Engineer: The site features a phenylalanine on an exposed strand of the target, primosomal replication protein N from Pseudomonadota. The binder is a nanobody, numbered sequentially along its chain.

Target: MSRRTLGTNLLVIDGEVVQIETLRYTPAGIPLLSFVLRHLSEQVEAGMQRRVECDVNAMVMGPLAEKSQSIKVGEFVKASGFLAKRSLKSTQLVMHINTLDAI

Starting nanobody: QVQLQESGGGLVQAGGSLRLSCAVSGSNLYIARMDWYRQAPGKQRELVASLTISGITNYADSVKGRFTITRDNAKNTVYLQMNSLKPEDTAVYYCHAKIRRFGPNGELEDYWGQGTQVTVSS

Predicted structure:
């Protein structure tokens, strides 16, 4: 089975769930769960250590959204997925999560 | 090496108060969450209270309104103020923390204290 090549767009991040919305559905009936991850770490940039703190708007769709709806504010998770704009006209980015694990 | 040390346990009469402390030793630590668990004889360990670095608290229903978790970030210390104590609160109380050690490849890891006994007499 040949491997299909997708464009490179990968984010892996951990954080605290600081906001979470109730499960909702798209017009097509696809489950959707939105939340905010607060990340804090130390990274190396240009050879120097730097503290990084940021809030990431995140969402998960489909069966993973239903599986994940029990997540509470204050839980810590590790997520992987890709970035896309919130909407066609927005400058805000949202992380679309493919994997989500409690840590 | 990161270590958690509980203190403040003891014997108290029903209706009384105790304040537990848990100090985290070590430097360059991101202490993402600090918790108190308890385990009574013959029972499973249960979460009592949690407090995240963002200030989010959660309490077990059995202690809500009676117990308050706070932290002093300058001392890397978490406290559990326990008021209106009942015999049912008798247990070993364990400090737990989720901590990242800063530096390359630092992951959030779980750390536990050795526990402190709280005994509430009727």
């Amino acid at each position: 089975m040949s491997r299909r090549t997708l464009g490179t767009n990968l984010l892996v991040i951990d954080g605290e769930v600081v906001q979470i919305e109730t499960l909702r559905y798209t017009p097509a009936g696809i489950p959707l769960l939105s939340f905010v991850l607060r990340h804090l770490s130390e990274q190396v940039e240009a050879g120097m250590q730097r503290r990084v703190e940021c809030d990431v708007n995140a969402m998960v769709m489909g069966p993973l959204a239903e599986k994940s709806q029990s997540i509470k504010v204050g839980e810590f998770v590790k997520a992987s997925g890709f970035l896309a704009k919130r909407s066609l006209k927005s400058t805000q980015l949202v992380m679309h999560i493919n994997t989500l694990d409690a840590i | 090496q990161v270590q958690l040390q509980e203190s403040g346990g003891g014997l108290v009469q029903a209706g009384g108060s105790l304040r537990l402390s848990c100090a985290v030793s070590g430097s360059n630590l991101y202490i993402a969450r600090m918790d108190w668990y308890r385990q009574a004889p013959g029972k499973q360990r249960e979460l009592v209270a949690s407090l995240t670095i963002s200030g989010i608290t959660n309490y077990a229903d059995s202690v809500k309104g009676r117990f308050t978790i706070t932290r002093d970030n300058a001392k890397n210390t978490v406290y559990l103020q326990m008021n209106s104590l009942k015999p049912e609160d008798t247990a070993v109380y364990y400090c737990h923390a989720k901590i990242r050690r800063f530096g390359p490849n630092g992951e959030l890891e779980d750390y536990w204290g050795q526990g402190t006994q709280v005994t509430v007499s009727s």

What do we have to go on?

Analyst: Every structure and binding effect here is a computed prediction, with nothing measured at the bench. Each step alters the nanobody and is compared with the current lead, initially the starting design.

Engineer: What does Phe102→Lys + Gly103→Arg do in CDR3?

Analyst: The pair is expected to enhance affinity and becomes the current lead. Phe102 lay against target Leu40, Ser41, Glu42 and Arg51, whereas lysine keeps only Glu42. Arg103 adds a salt bridge to that glutamate and reaches target Gln49, so complementary charge may outweigh the lost aromatic surface.

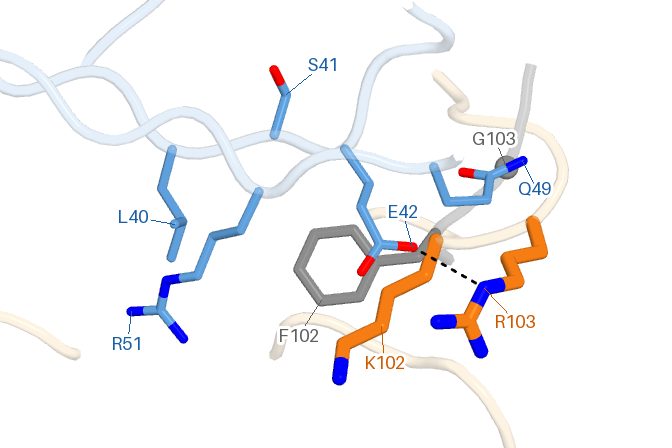
Phe102→Lys + Gly103→Arg near target Glu42 and Gln49, with old side chains gray, new ones orange and target residues blue. Dashes in these pictures mark polar contacts in a single prediction; the discussion ignores those that don't recur across predictions.

Engineer: And Thr52→Ile + Leu108→Met?

Analyst: Predicted affinity is far lower, with no reliable binding pose. In CDR2, Thr52 hydrogen-bonds to target Glu16, which isoleucine's side chain cannot do. That may be the cause, but Leu108, against target Phe76 and Ile103, changes too.

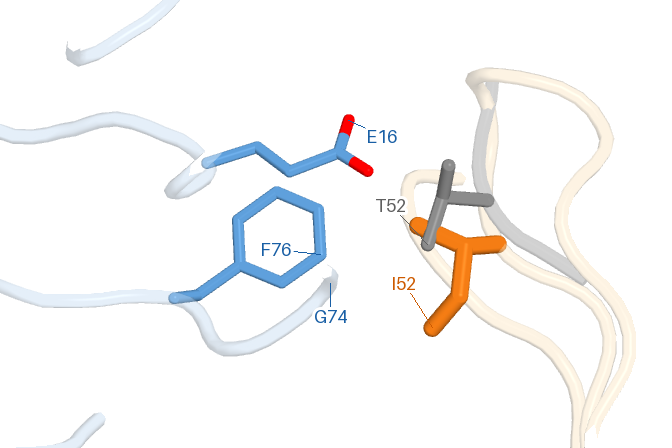
Thr52→Ile beside target Glu16, Gly74 and Phe76.

Engineer: How about Asn105→Gly + Leu108→Ile?

Analyst: This is predicted to bind better, and both changes carry forward. Glycine gives up most of Asn105's contact with target Glu42, while Ile108 meets target Phe76 and Ile103 as leucine did. The contacts don't explain the gain.

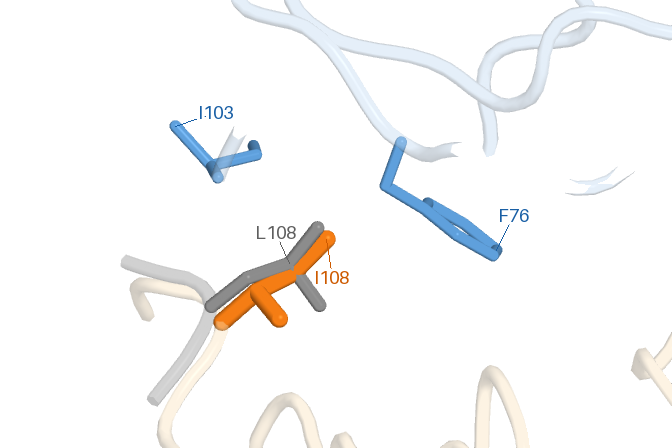
Leu108→Ile beside target Phe76 and Ile103.

Engineer: What of Ile53→Val + Ile56→Arg in CDR2?

Analyst: They are predicted to be very damaging. Position 53 hardly meets the target either way, but Ile56 covered target Val18, Val73 and Gly74, and arginine retains only Val73. The binder's Ser54 and Asn58 also lose hydrogen bonds. A long, charged side chain may fit this nonpolar patch poorly.

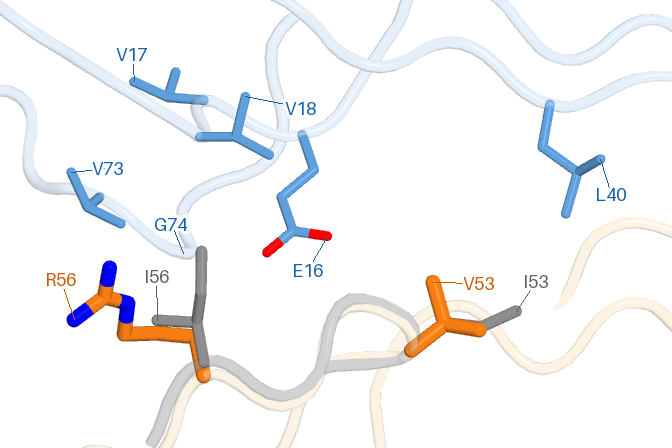
Ile53→Val + Ile56→Arg near target Glu16, Val18, Val73 and Gly74.

Engineer: Next is Tyr30→Phe + Arg103→Lys.

Analyst: By the model, that is much less likely to bind. Phenylalanine keeps the CDR1 ring against target Leu40, Ser41 and Glu42 and adds Arg51, but lacks the hydroxyl that hydrogen-bonded to Glu42. That bond is the likelier loss, since binder residue 103 now only grazes the target as either arginine or lysine.

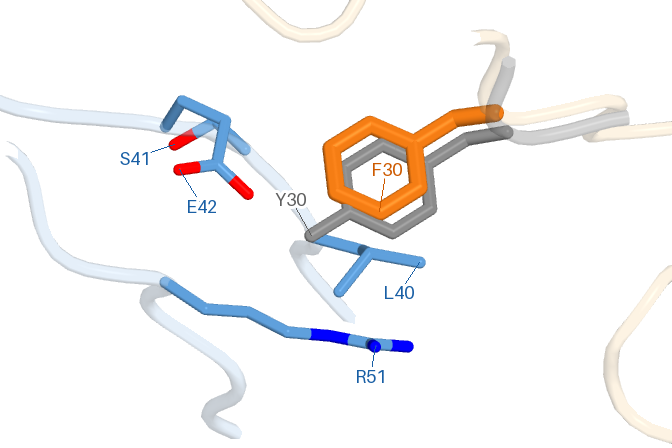
Tyr30→Phe among target Leu40, Ser41, Glu42 and Arg51.

Engineer: What happens with Arg33→Asn + Lys102→Ser?

Analyst: The pair is expected to reduce affinity sharply. Asn33 in CDR1 still meets target Phe76, and Ser102 gains a hydrogen bond to target Glu42, so the contacts say little. Removing two positive charges near an acidic surface might matter.

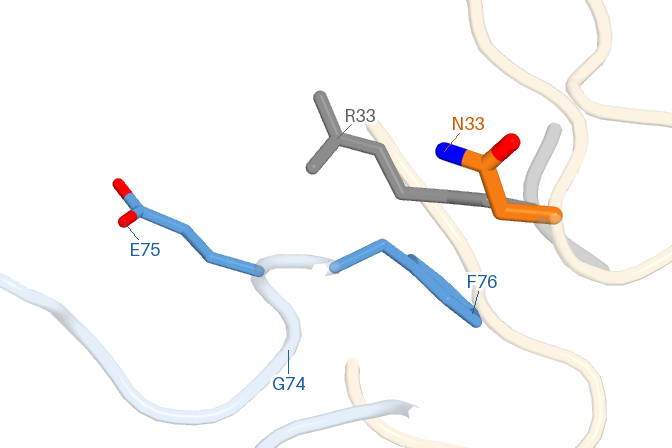
Arg33→Asn beside target Gly74, Glu75 and Phe76.

Engineer: And Ala32→Leu + Gly105→Ile?

Analyst: These are predicted to be advantageous and join the current lead. Leu32 offers target Phe76 a larger nonpolar side chain, and Ile105 rests against target Glu42 and Gln49, where glycine made little contact. The binder's Pro104 loses contacts and Ile108 leaves Phe76, but fuller packing from either change may compensate.

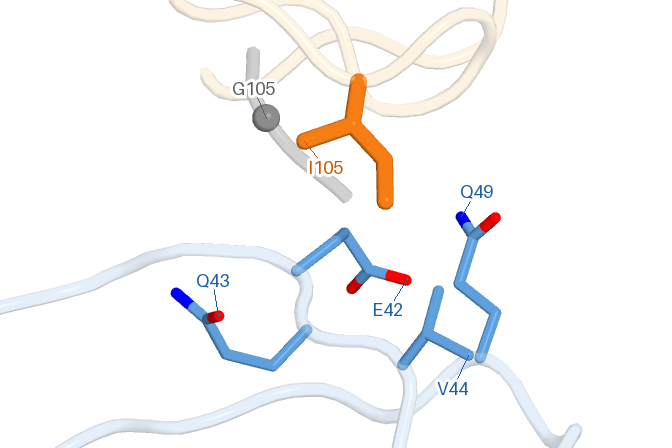
Gly105→Ile near target Glu42 and Gln49, with the old binder superimposed on the new pose.

Engineer: What about Tyr30→Arg + Lys102→Ser?

Analyst: Predicted affinity is lower. Arg30 forms a salt bridge with target Glu42, but gives up the ring's contact with target Leu40 and Ser41 and brings positive charge close to target Arg51. Ser102 keeps lysine's contacts, which points tentatively to position 30.

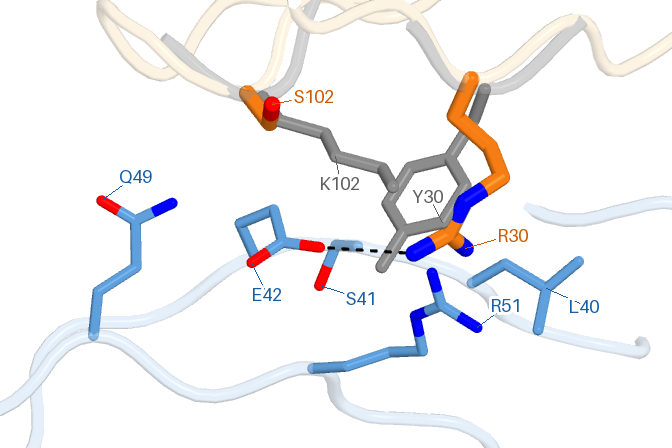
Tyr30→Arg + Lys102→Ser near target Leu40, Glu42, Gln49 and Arg51.

Engineer: How does Ile56→Gln + Glu107→Asp fare?

Analyst: It is predicted to be tolerated, with no clear gain, so the current lead stays. Gln56 holds target Val73 and Gly74 but loses Val18, and the binder's Ser54 loses its bond to target Arg38. The shorter Asp107 escapes glutamate's closeness to the like-charged target Asp14, so the effects may cancel.

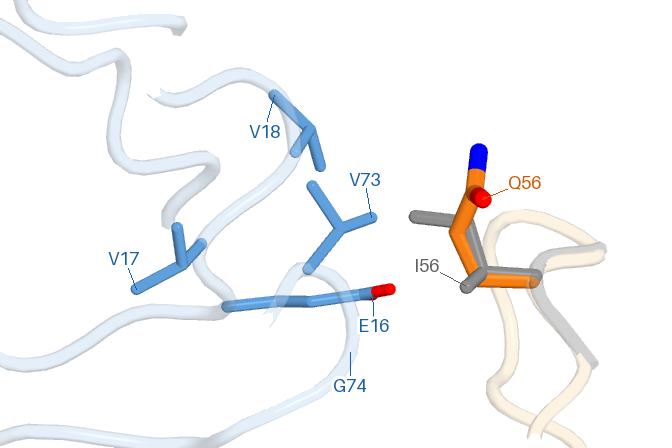
Ile56→Gln beside target Val18, Val73 and Gly74.

Engineer: And Arg33→Met + Ile56→Phe?

Analyst: That is predicted to bind far worse, and no dependable pose emerges. Methionine cannot supply the side-chain hydrogen bond Arg33 now makes to the backbone of target Gly74. A rigid ring may also crowd isoleucine's place by target Val18 and Val73.

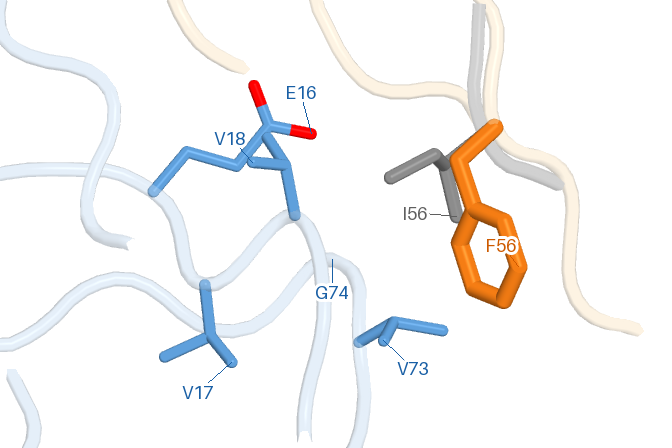
Ile56→Phe near target Val18, Val73 and Gly74, with the variant superimposed on the earlier pose.

Engineer: What comes of Thr52→Pro + Ile108→Pro?

Analyst: They are expected to reduce affinity. Both prolines keep the old packing partners, but position 52 loses its hydrogen bond to target Glu16. Binder Ser54 trades its bond with target Arg38 for a backbone bond to Glu16, and Ile56 leaves target Val18, suggesting a shifted CDR2.

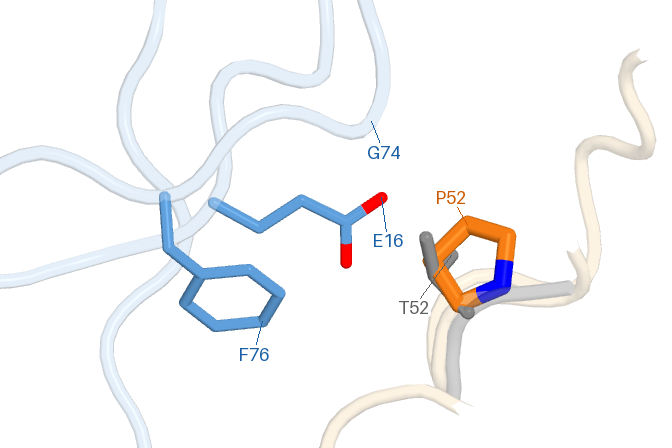
Thr52→Pro beside target Glu16, Gly74 and Phe76.

Engineer: Take Tyr30→His + Leu32→Ile.

Analyst: Predicted affinity is much lower. Histidine preserves the hydrogen bond to target Glu42 but no longer lies against it or Ser41. Ile32 still meets target Phe76, yet binder Arg33 loses its bond to target Gly74. Either the smaller ring or the altered branching could be responsible.

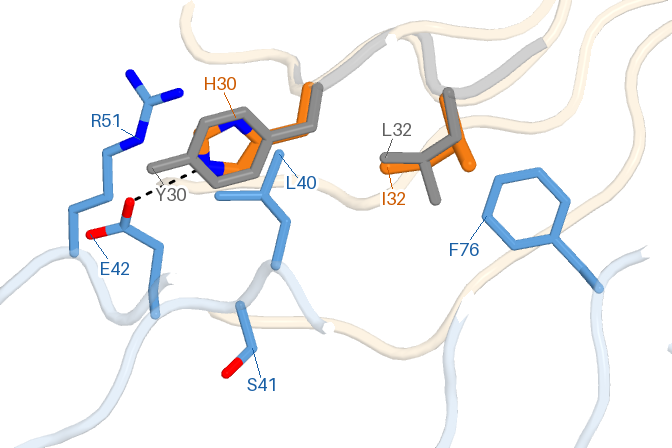
Tyr30→His + Leu32→Ile near target Leu40, Glu42, Arg51 and Phe76.

Engineer: And Ile53→Gly + Ile108→Ser?

Analyst: The model makes this far less likely to bind. Ile108 sat against target Asp14 and Ile103, while small, polar serine only brushes the latter. Ile53 had little contact to lose, though glycine may loosen CDR2. Binder Arg33 again loses its hydrogen bond.

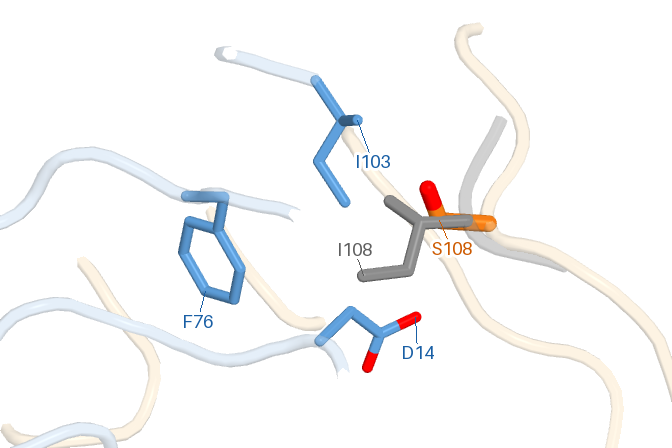
Ile108→Ser near target Asp14, Phe76 and Ile103.

Engineer: What about Glu107→Tyr + Ile108→Leu?

Analyst: The pair is predicted to be damaging. Tyrosine removes the like charge near target Asp14 but finds no lasting partner. Leu108 keeps target Ile103 and loses Asp14, and binder Arg33's bond to target Gly74 goes too. Those losses may outweigh any relief from repulsion.

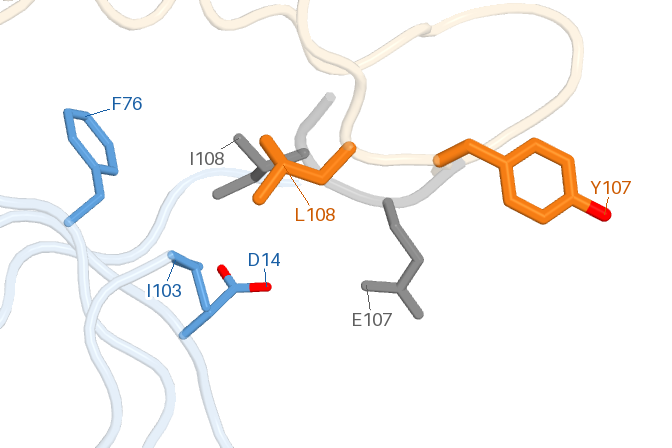
Glu107→Tyr + Ile108→Leu near target Asp14, Phe76 and Ile103.

Engineer: How about Arg33→Phe + Ile53→Trp?

Analyst: This is predicted to bind much worse, without a trustworthy pose. Phenylalanine cannot replace Arg33's hydrogen bond to target Gly74, and tryptophan may be too bulky where isoleucine skimmed target Glu16 and Leu40.

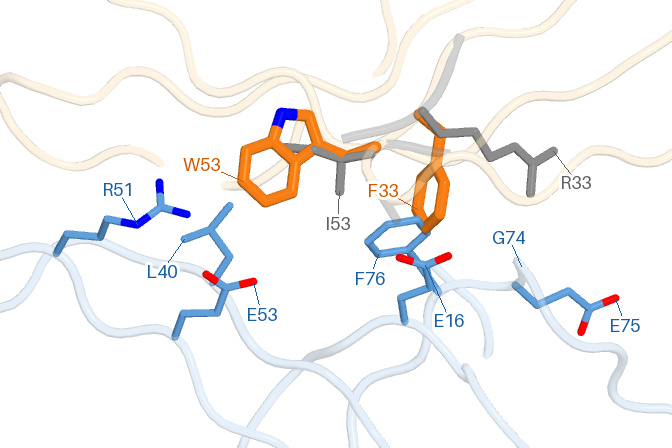
Arg33→Phe + Ile53→Trp near target Glu16, Leu40, Gly74 and Phe76, with the variant superimposed on the earlier pose.

Engineer: And Tyr30→Asn + Ser54→Val?

Analyst: Predicted affinity is lower. Asn30 hydrogen-bonds to target Glu42 and Arg51, but of tyrosine's broad packing only target Leu40 remains. Valine lacks the hydroxyl that tied Ser54 to target Glu16 and Arg38. Both losses plausibly contribute.

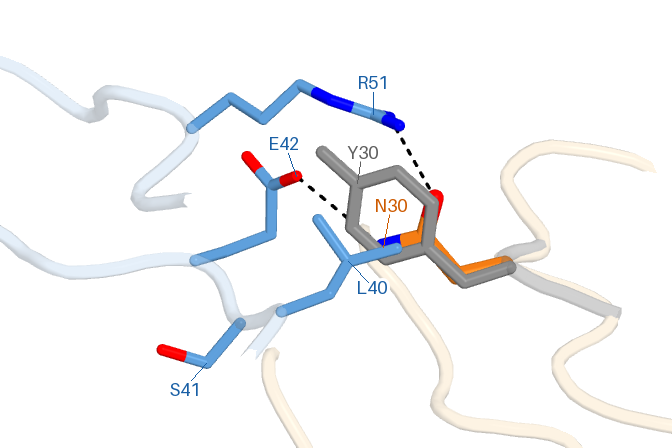
Tyr30→Asn among target Leu40, Ser41, Glu42 and Arg51.

Engineer: What does Ile105→Val + Ile108→Tyr do?

Analyst: It is expected to reduce affinity. Tyr108 adds contact with target Phe76 and hydrogen bonds to target Asp14 and the Gly15 backbone, while the shorter Val105 loses target Gln49. That loss or strain from the large ring may dominate, but the contacts don't settle it.

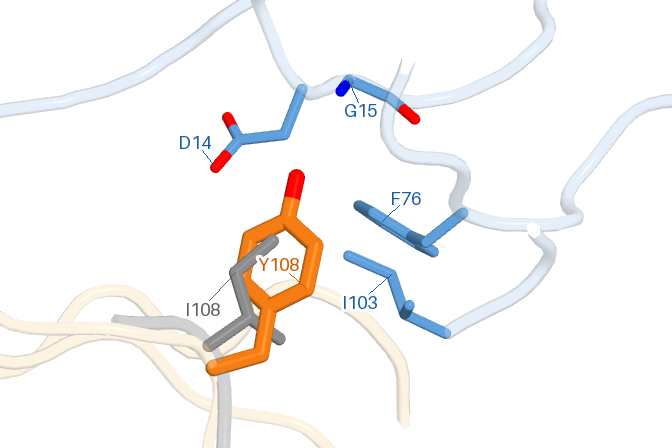
Ile108→Tyr among target Asp14, Gly15, Phe76 and Ile103.

Engineer: And Leu32→Val + Thr52→Asn?

Analyst: They are predicted to be highly damaging, leaving no credible pose. Valine has less reach toward target Phe76. Asparagine can hydrogen-bond, but may not match threonine's geometry against target Glu16 and Gly74.

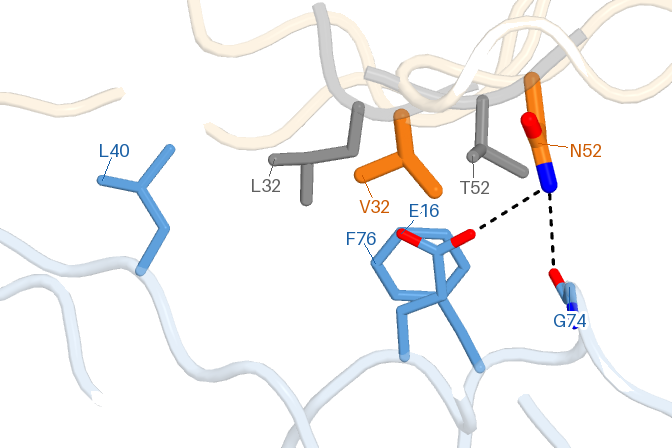
Leu32→Val + Thr52→Asn near target Glu16, Gly74 and Phe76.

Engineer: Which design comes out best overall?

Analyst: The one carrying Ala32→Leu + Phe102→Lys + Gly103→Arg + Asn105→Ile + Leu108→Ile. It is predicted to bind far better than the start, with a confidently modelled interface.

Final nanobody: QVQLQESGGGLVQAGGSLRLSCAVSGSNLYILRMDWYRQAPGKQRELVASLTISGITNYADSVKGRFTITRDNAKNTVYLQMNSLKPEDTAVYYCHAKIRRKRPIGEIEDYWGQGTQVTVSS

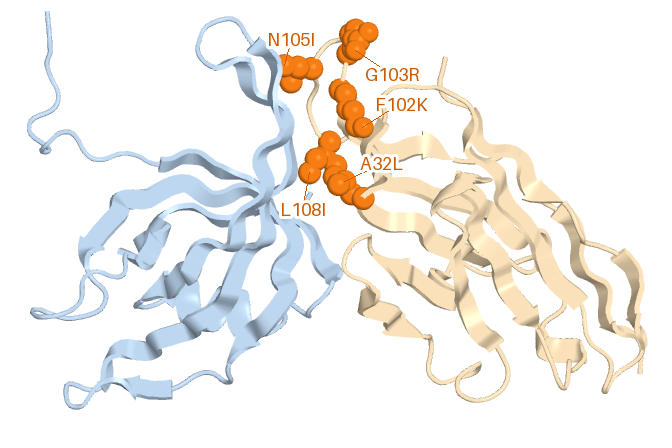
The final complex, with the target pale blue, the binder pale orange and side chains that differ from the start as orange spheres.

Engineer: So what does this target want from a binder?

Analyst: Changes came in pairs, so single-position preferences are inferences. The predictions favor surrounding target Phe76 with the binder's Leu32, Arg33 and Lys98, with Arg33 also bonding to the target Gly74 backbone. They favor small hydroxyl side chains at binder positions 52 and 54 for target Glu16, and isoleucine, or possibly glutamine, at 56 by target Val73.

Around target Leu40 and Glu42, they favor Tyr30, which combines a broad ring with a hydrogen bond, supported by positive residues at 102 and 103 and isoleucine at 105. Binder Ile108 suits target Asp14 and Ile103, and Arg100, never varied, forms a salt bridge with Asp14.

They disfavor replacing the binder's Tyr30, Arg33 or Thr52, putting arginine or an aromatic ring at 56, and trading a close fit for extra hydrogen bonds.